# A minibinder at the surface of a methyltransferase

The target was methylated-DNA--[protein]-cysteine S-methyltransferase from the Patescibacteria group.

Target sequence: MTSFQKRVYEVVKKIPRGKVLTYKEIAQKIGSPNSARAVGSALNKNYNSKIPCHRVIRSDGKIGKYNRGSKKKINLLKKEGAF

Starting binder: DEDKNLEKVLKDIVDFFKDTAEWWEEEDDDDATDDDVEELEKHAEEEIDENLSKKMKKEARKVVRELKKAMRKLVKKIKAQ

Modelled complex:
Amino acid sequence: MTSFQKRVYEVVKKIPRGKVLTYKEIAQKIGSPNSARAVGSALNKNYNSKIPCHRVIRSDGKIGKYNRGSKKKINLLKKEGAF
Amino acid sequence: DEDKNLEKVLKDIVDFFKDTAEWWEEEDDDDATDDDVEELEKHAEEEIDENLSKKMKKEARKVVRELKKAMRKLVKKIKAQ
């Protein structure tokens, strides 16, 4: 796992239940503001349940892809009260 | 230790590039651009600079240049679709 991937996961694991961040916000928080698409790539390959990748969405309000399916991501976010 | 470290660093970089290629081919909303390839290369260069000796950096950068070429071809392929 690269240092970039580790920085992404460290920010994402701190997103509280019921909250979301955008891929762009993650990129900004890790000091690489132009890397939103690479952030998405790092999160897509994560299957560690301790890292809540479903809490990261697009800045345009779209849910974005989720490695376990977009419907499951929507359901998890609803269950957590994020929308 | 240096040989094992080089192998591990390169494996991590190559795996991330391969995973990113799969992600970009599957993404429907936005197409990846050459700017995204430049950002990916930047992160690979940081990984090299943080973890490898000067001698090993030269070898690792050769691998990154080939990965970058492959990703640029992928971006062109996606745009042509």

All structures and changes in binding were computed, not measured.

## The two helices and their connecting loop

The first trial made the replacements F16T and H43M in the starting binder, the initial reference. Phe16, in helix 1, lay against the target's Phe4, Gln5, Ser41 and Ala42, while His43, in helix 2, touched its Phe4 and hydrogen-bonded to Ser35. With both made, binding would probably be unchanged. The binder shifted, Thr16 bonding to target Lys45 and Met43 occupying much of the phenylalanine's former site, perhaps in compensation.

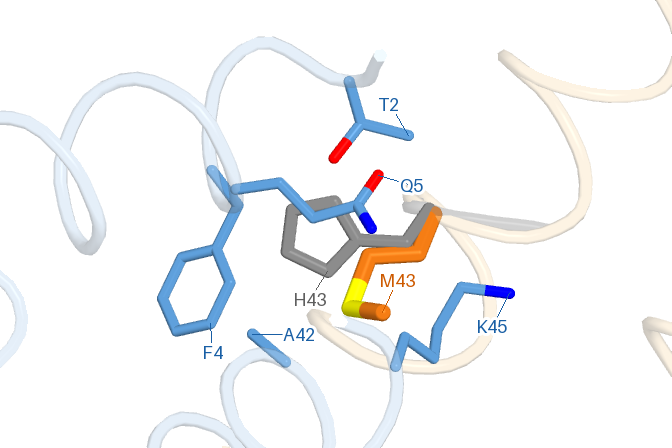
H43M near target Phe4, Gln5 and Ala42, with the old side chain gray, the new orange and target residues blue. These views use one predicted model apiece and draw its polar contacts as dashes; a bond that most other predictions lack is treated as absent in the text.

E26P and D30E replaced Glu26 of helix 1, hydrogen-bonded through backbone to target Lys65, and the loop's Asp30, which engaged target Arg37 and Arg58. This variant was predicted to bind less tightly than the reference. Pro26 had no lasting partner, and Glu30 only grazed Arg37. Proline lacks an amide hydrogen and may have disturbed the helix.

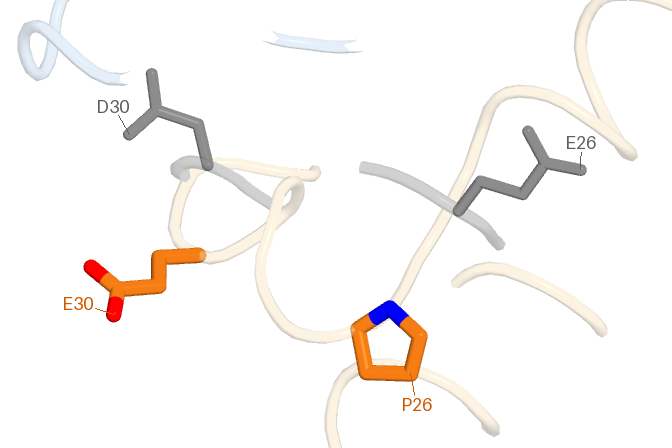
E26P and D30E, with the earlier binder overlaid on the new pose.

E46Y and E47H altered helix 2, where Glu46 formed a salt bridge with target Arg7, and Glu47 touched target Thr2 and hydrogen-bonded to Ser3. According to the prediction, the binder became worse at holding the target. No reliable placement emerged, but aromatic rings were plausibly poor substitutes for carboxylates at one or both sites.

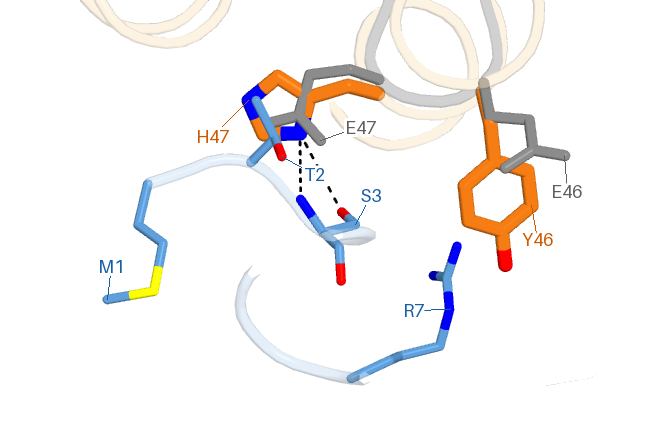
E46Y and E47H with target Thr2, Ser3 and Arg7.

I13T and D29E changed Ile13 in helix 1 and Asp29 in the loop, which just reached target Thr2 and Arg58, respectively. They rendered predicted binding neither stronger nor weaker. Thr13 stayed marginal, while the longer Glu29 formed a salt bridge with Arg58. Such pairs often yield little when water competes for the charges.

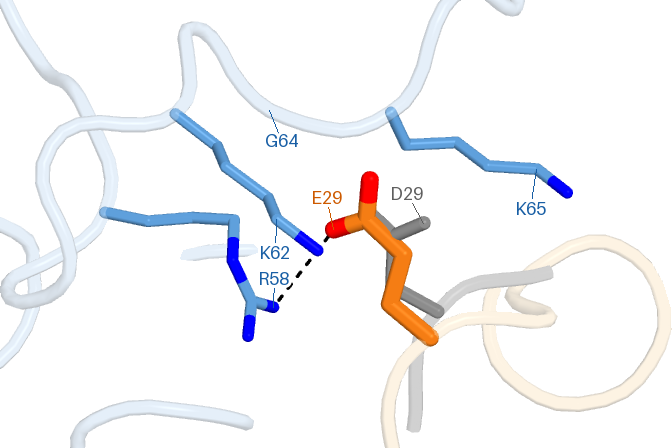
D29E with target Arg58, Lys62 and Lys65.

F16W enlarged the ring beside target Phe4, while E39F replaced a helix 2 glutamate that touched target Asn34 and hydrogen-bonded to Ser35. Computed binding afterward was greatly reduced. The complex could not be modelled with confidence, so crowding by the indole and loss of the polar contact both remained possible causes.

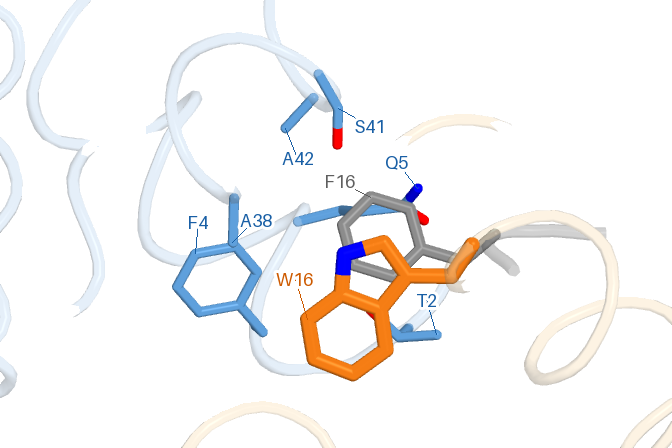
F16W with target Phe4, Gln5, Ser41 and Ala42.

## Around the target's Arg37 and Ser41

E27L and E46L replaced Glu27 of helix 1, which skirted target Arg37, Arg58 and Lys65, and Glu46, the partner of target Arg7. Were both made, binding would be expected to stay about the same. In a shifted pose, Leu27 rested against the target's Tyr23, Ala36 and Arg37, while Leu46 found no stable contact. The new packing may have offset the lost salt bridge.

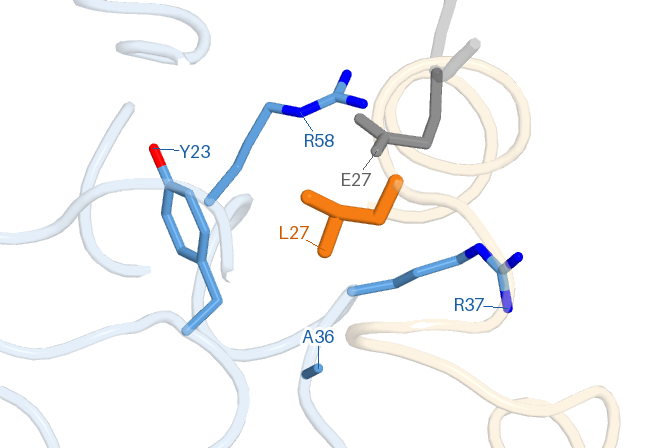
E27L with target Tyr23, Ala36, Arg37 and Arg58.

D30E was then tried alone, lengthening the loop aspartate that had a backbone hydrogen bond with target Arg37 and a salt bridge with Arg58. The modelled variant bound about as tightly as the reference. Glu30 kept these interactions and also paired with the charge of Arg37. This pointed to proline as the likelier difficulty in the earlier combination.

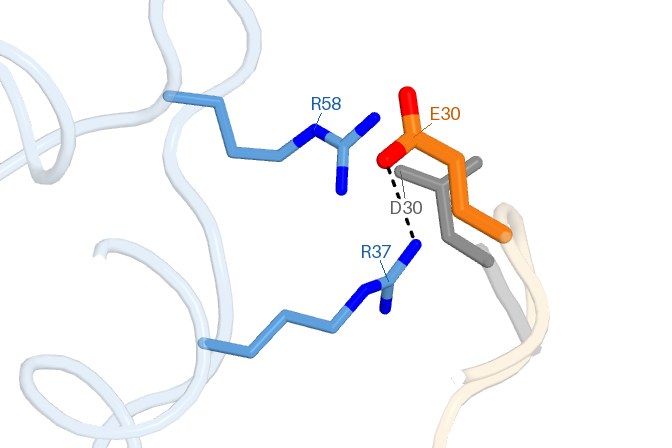
D30E with target Arg37 and Arg58.

I13L and D31M changed Ile13, on the fringe of target Thr2, and the loop's Asp31, linked to target Arg37 by a backbone hydrogen bond. The prediction left the binder no better or worse at holding the target. Leu13 remained peripheral and Met31 kept the bond, which apparently did not require an acidic side chain.

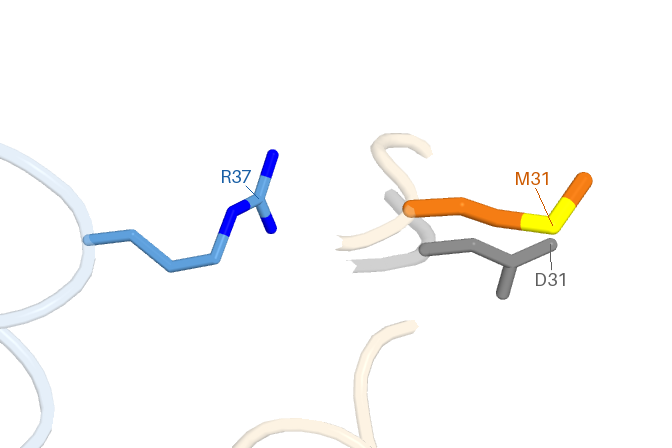
D31M with target Arg37.

T20N replaced a helix 1 threonine that leaned on target Ser41 and hydrogen-bonded to it. It rendered predicted binding far stronger, and the variant became the reference. Asn20 and its neighbor Asp19 now made backbone hydrogen bonds with Ser41, and binder Trp23 bonded to the main chain of target Arg37. Binder Phe16 traded target Ser41 and Ala42 for Thr2. The longer amide, without threonine's branch close to the backbone, may have let the helix settle more favorably.

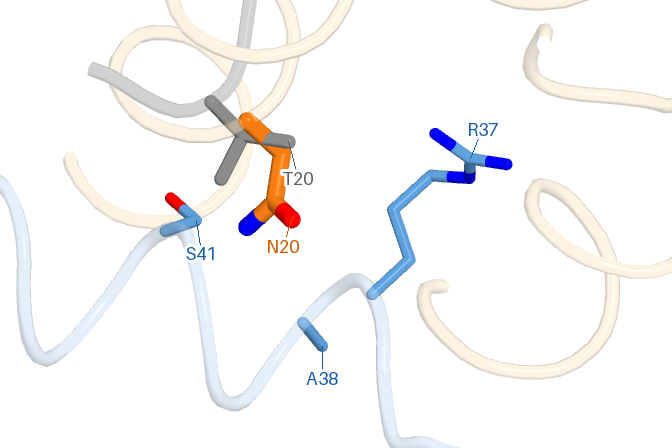
T20N with target Arg37, Ala38 and Ser41.

With Asn20 retained, E22F and E27D changed helix 1 at Glu22, salt-bridged to target Lys45, and Glu27, which brushed target Lys65. Binding afterward was computed to be essentially unchanged. Phe22 scarcely reached target Asn44, whereas Asp27 paired with target Arg37, so one ionic contact may have substituted for another.

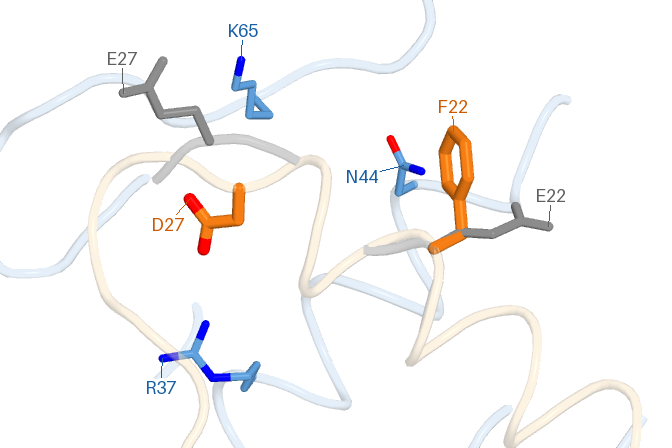
E22F and E27D with target Arg37, Asn44 and Lys65.

## Across to the target's Ser35 and amino terminus

D31N and E39L replaced Asp31, with its backbone bond to target Arg37, and Glu39, which met target Asn34 and Ser35. If both were made, predicted binding would hardly move. Asn31 preserved the backbone bond, and Leu39 still touched Asn34 but could not bond to Ser35. A new hydrogen bond from binder His43 to target Ser32 possibly compensated.

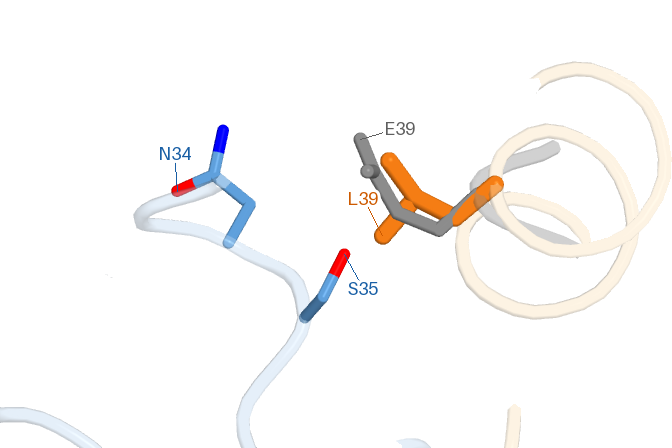
E39L with target Asn34 and Ser35.

D36E and H43F altered helix 2 at Asp36, salt-bridged to target Arg37, and His43, which touched target Phe4 and bonded to Ser35. The variant was predicted to bind less tightly than the reference. Glu36 kept the bridge, and Phe43 lay against target Phe4, Ser32 and Ser35. However, Ser35 lost its hydrogen bonds to binder positions 39 and 43, and binder Asp31 released Arg37. Covering a hydroxyl without bonding to it may have been costly, though neither replacement was isolated.

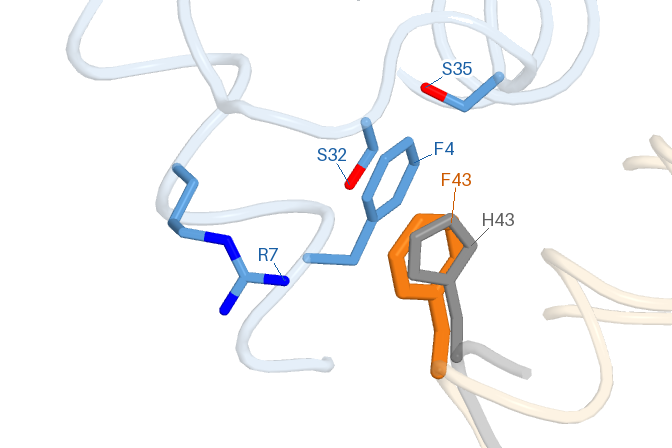
H43F with target Phe4, Ser32 and Ser35.

D36E was next paired with E47D, lengthening the partner of target Arg37 and shortening the glutamate that met target Thr2 and Ser3. According to the prediction, the binder became far worse at holding the target. No dependable structure was available to explain why, although both charges had been conserved.

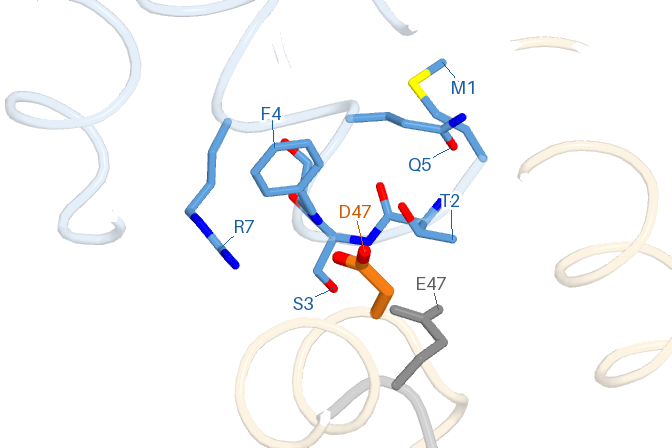
E47D overlaid on the earlier pose, with target Thr2, Ser3 and Phe4.

W23T was combined with E47D. Trp23, in helix 1, had spread across target Arg37, Gly40, Ser41, Asn44 and Lys65, while Glu47 bonded to both the backbone and side chain of target Ser3. The pair rendered modelled binding stronger and was carried into the reference. Thr23 touched Ser41 and hydrogen-bonded to Asn44, binder Glu26 gained a salt bridge with target Lys45, and Asp47 kept the bond to the backbone of Ser3 but not to its hydroxyl. A small polar residue may have suited the Asn44 patch, though the credit could not be divided. Since Asp47 was tolerated here, the preceding loss might have reflected Glu36 or that particular combination.

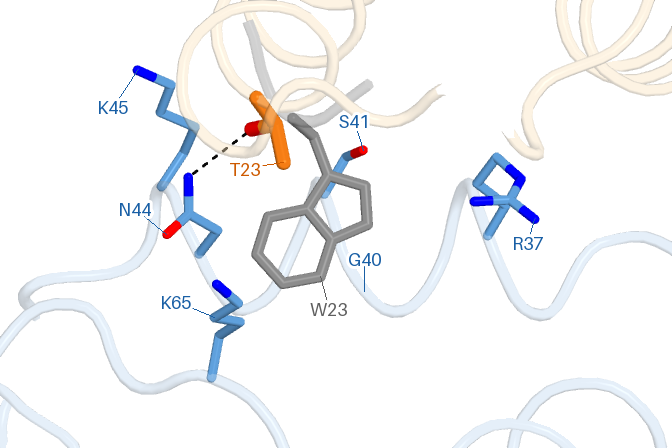
W23T with target Arg37, Ser41, Asn44 and Lys45.

E27L and E39Q replaced Glu27, now resting on target Lys65, and Glu39, still bonded to target Ser35. Binding afterward was predicted to be much the same. Leu27 maintained the Lys65 contact, and Gln39 touched target Asn34 without bonding to Ser35, suggesting that neither charge was essential.

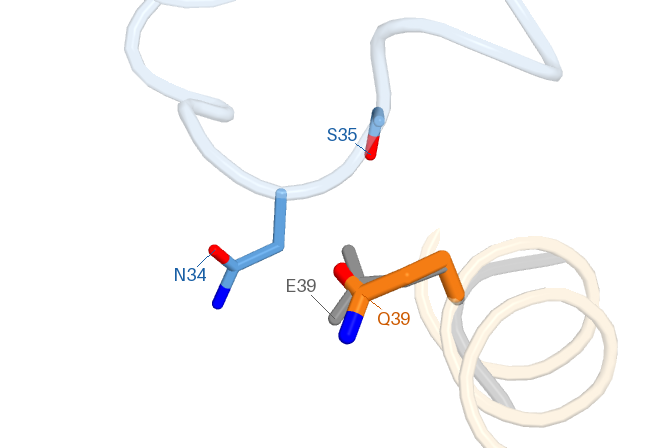
E39Q with target Asn34 and Ser35.

## The first helix and the loop

E22L and A32D replaced Glu22, salt-bridged to target Lys45, and the loop's Ala32, which sat against target Arg37. With both made, binding would be expected to weaken severely. Neither new residue held a steady contact. Binder Glu26 and Asp29 also lost their bridges to Lys45 and Arg37, and Thr23 exchanged its hydrogen bond to target Asn44 for one to Ser41. The cost seemed to extend through the polar network.

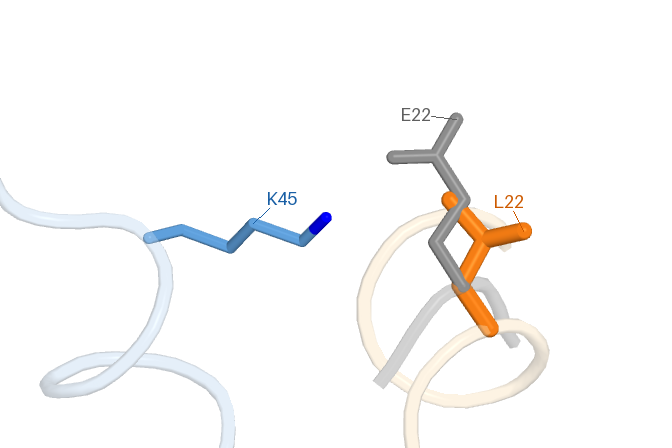
E22L with target Lys45.

A32E alone put a long acidic side chain where the alanine methyl had met target Arg37. The modelled variant bound less tightly than the reference. Glu32 formed a salt bridge with Arg37, but binder Asp29 lost its own, and the changes at Thr23 and Glu26 recurred. An acid at position 32 therefore appeared to disturb existing interactions, and may have contributed to the preceding loss.

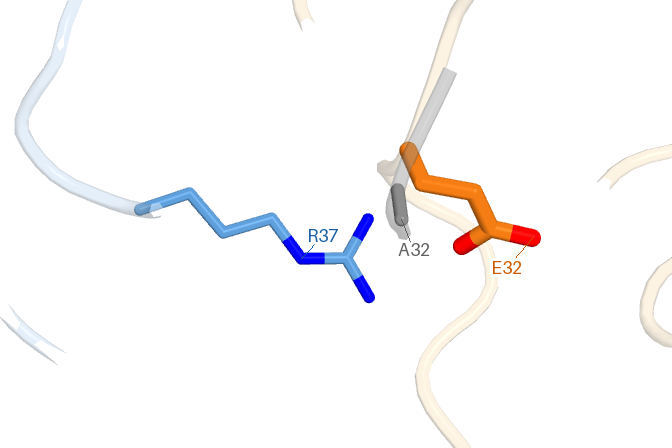
A32E with target Arg37.

D12N neutralized a helix 1 aspartate that touched target Met1 and hydrogen-bonded to its backbone. By the prediction, the binder held the target no better or worse. Asn12 reproduced these contacts, presumably because an amide oxygen can also accept a hydrogen bond.

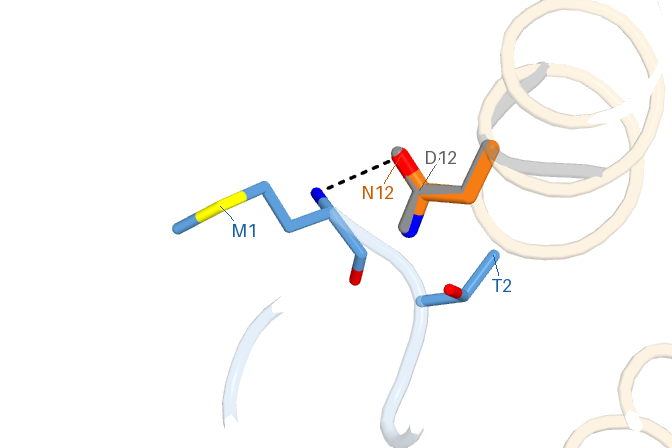
D12N with target Met1 and Thr2.

## The interface as a whole

The best design carried T20N, W23T and E47D. Its interface was modelled confidently, and it was predicted to bind far better than the starting binder.

Final sequence: DEDKNLEKVLKDIVDFFKDNAETWEEEDDDDATDDDVEELEKHAEEDIDENLSKKMKKEARKVVRELKKAMRKLVKKIKAQ

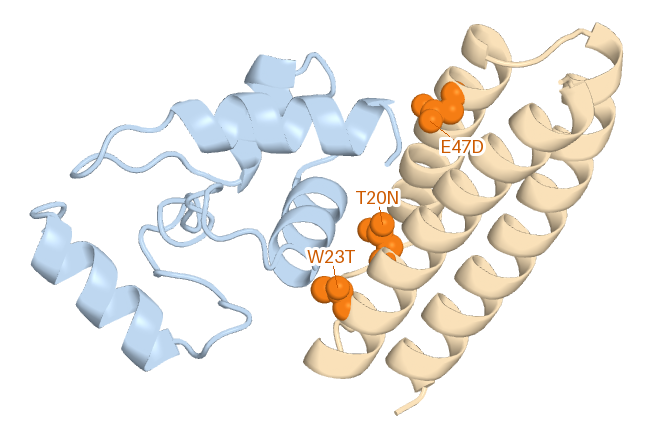
The final complex, with the target pale blue, the binder pale orange and the replaced side chains as orange spheres.

The predictions favored compact polar side chains facing the target's Ser41 and Asn44: most clearly Asn20, and also Thr23, which arrived together with Asp47 beside target Ser3. The binder's Phe16 and His43 supplied rings against target Phe4, with histidine also bonding to Ser35. Binder acids met the target's basic residues: Glu22 and Glu26 at Lys45, Asp29 and Asp36 at Arg37, and Glu46 at Arg7. Binder positions 12, 13, 27 and 31 tolerated the alternatives tried.

The predictions preferred a small alanine to an acid at binder position 32, and a new salt bridge was no assurance of a gain. On the less certain evidence of paired replacements, they also disfavored Pro26, Glu36, and the aromatic combinations F16W with E39F and E46Y with E47H.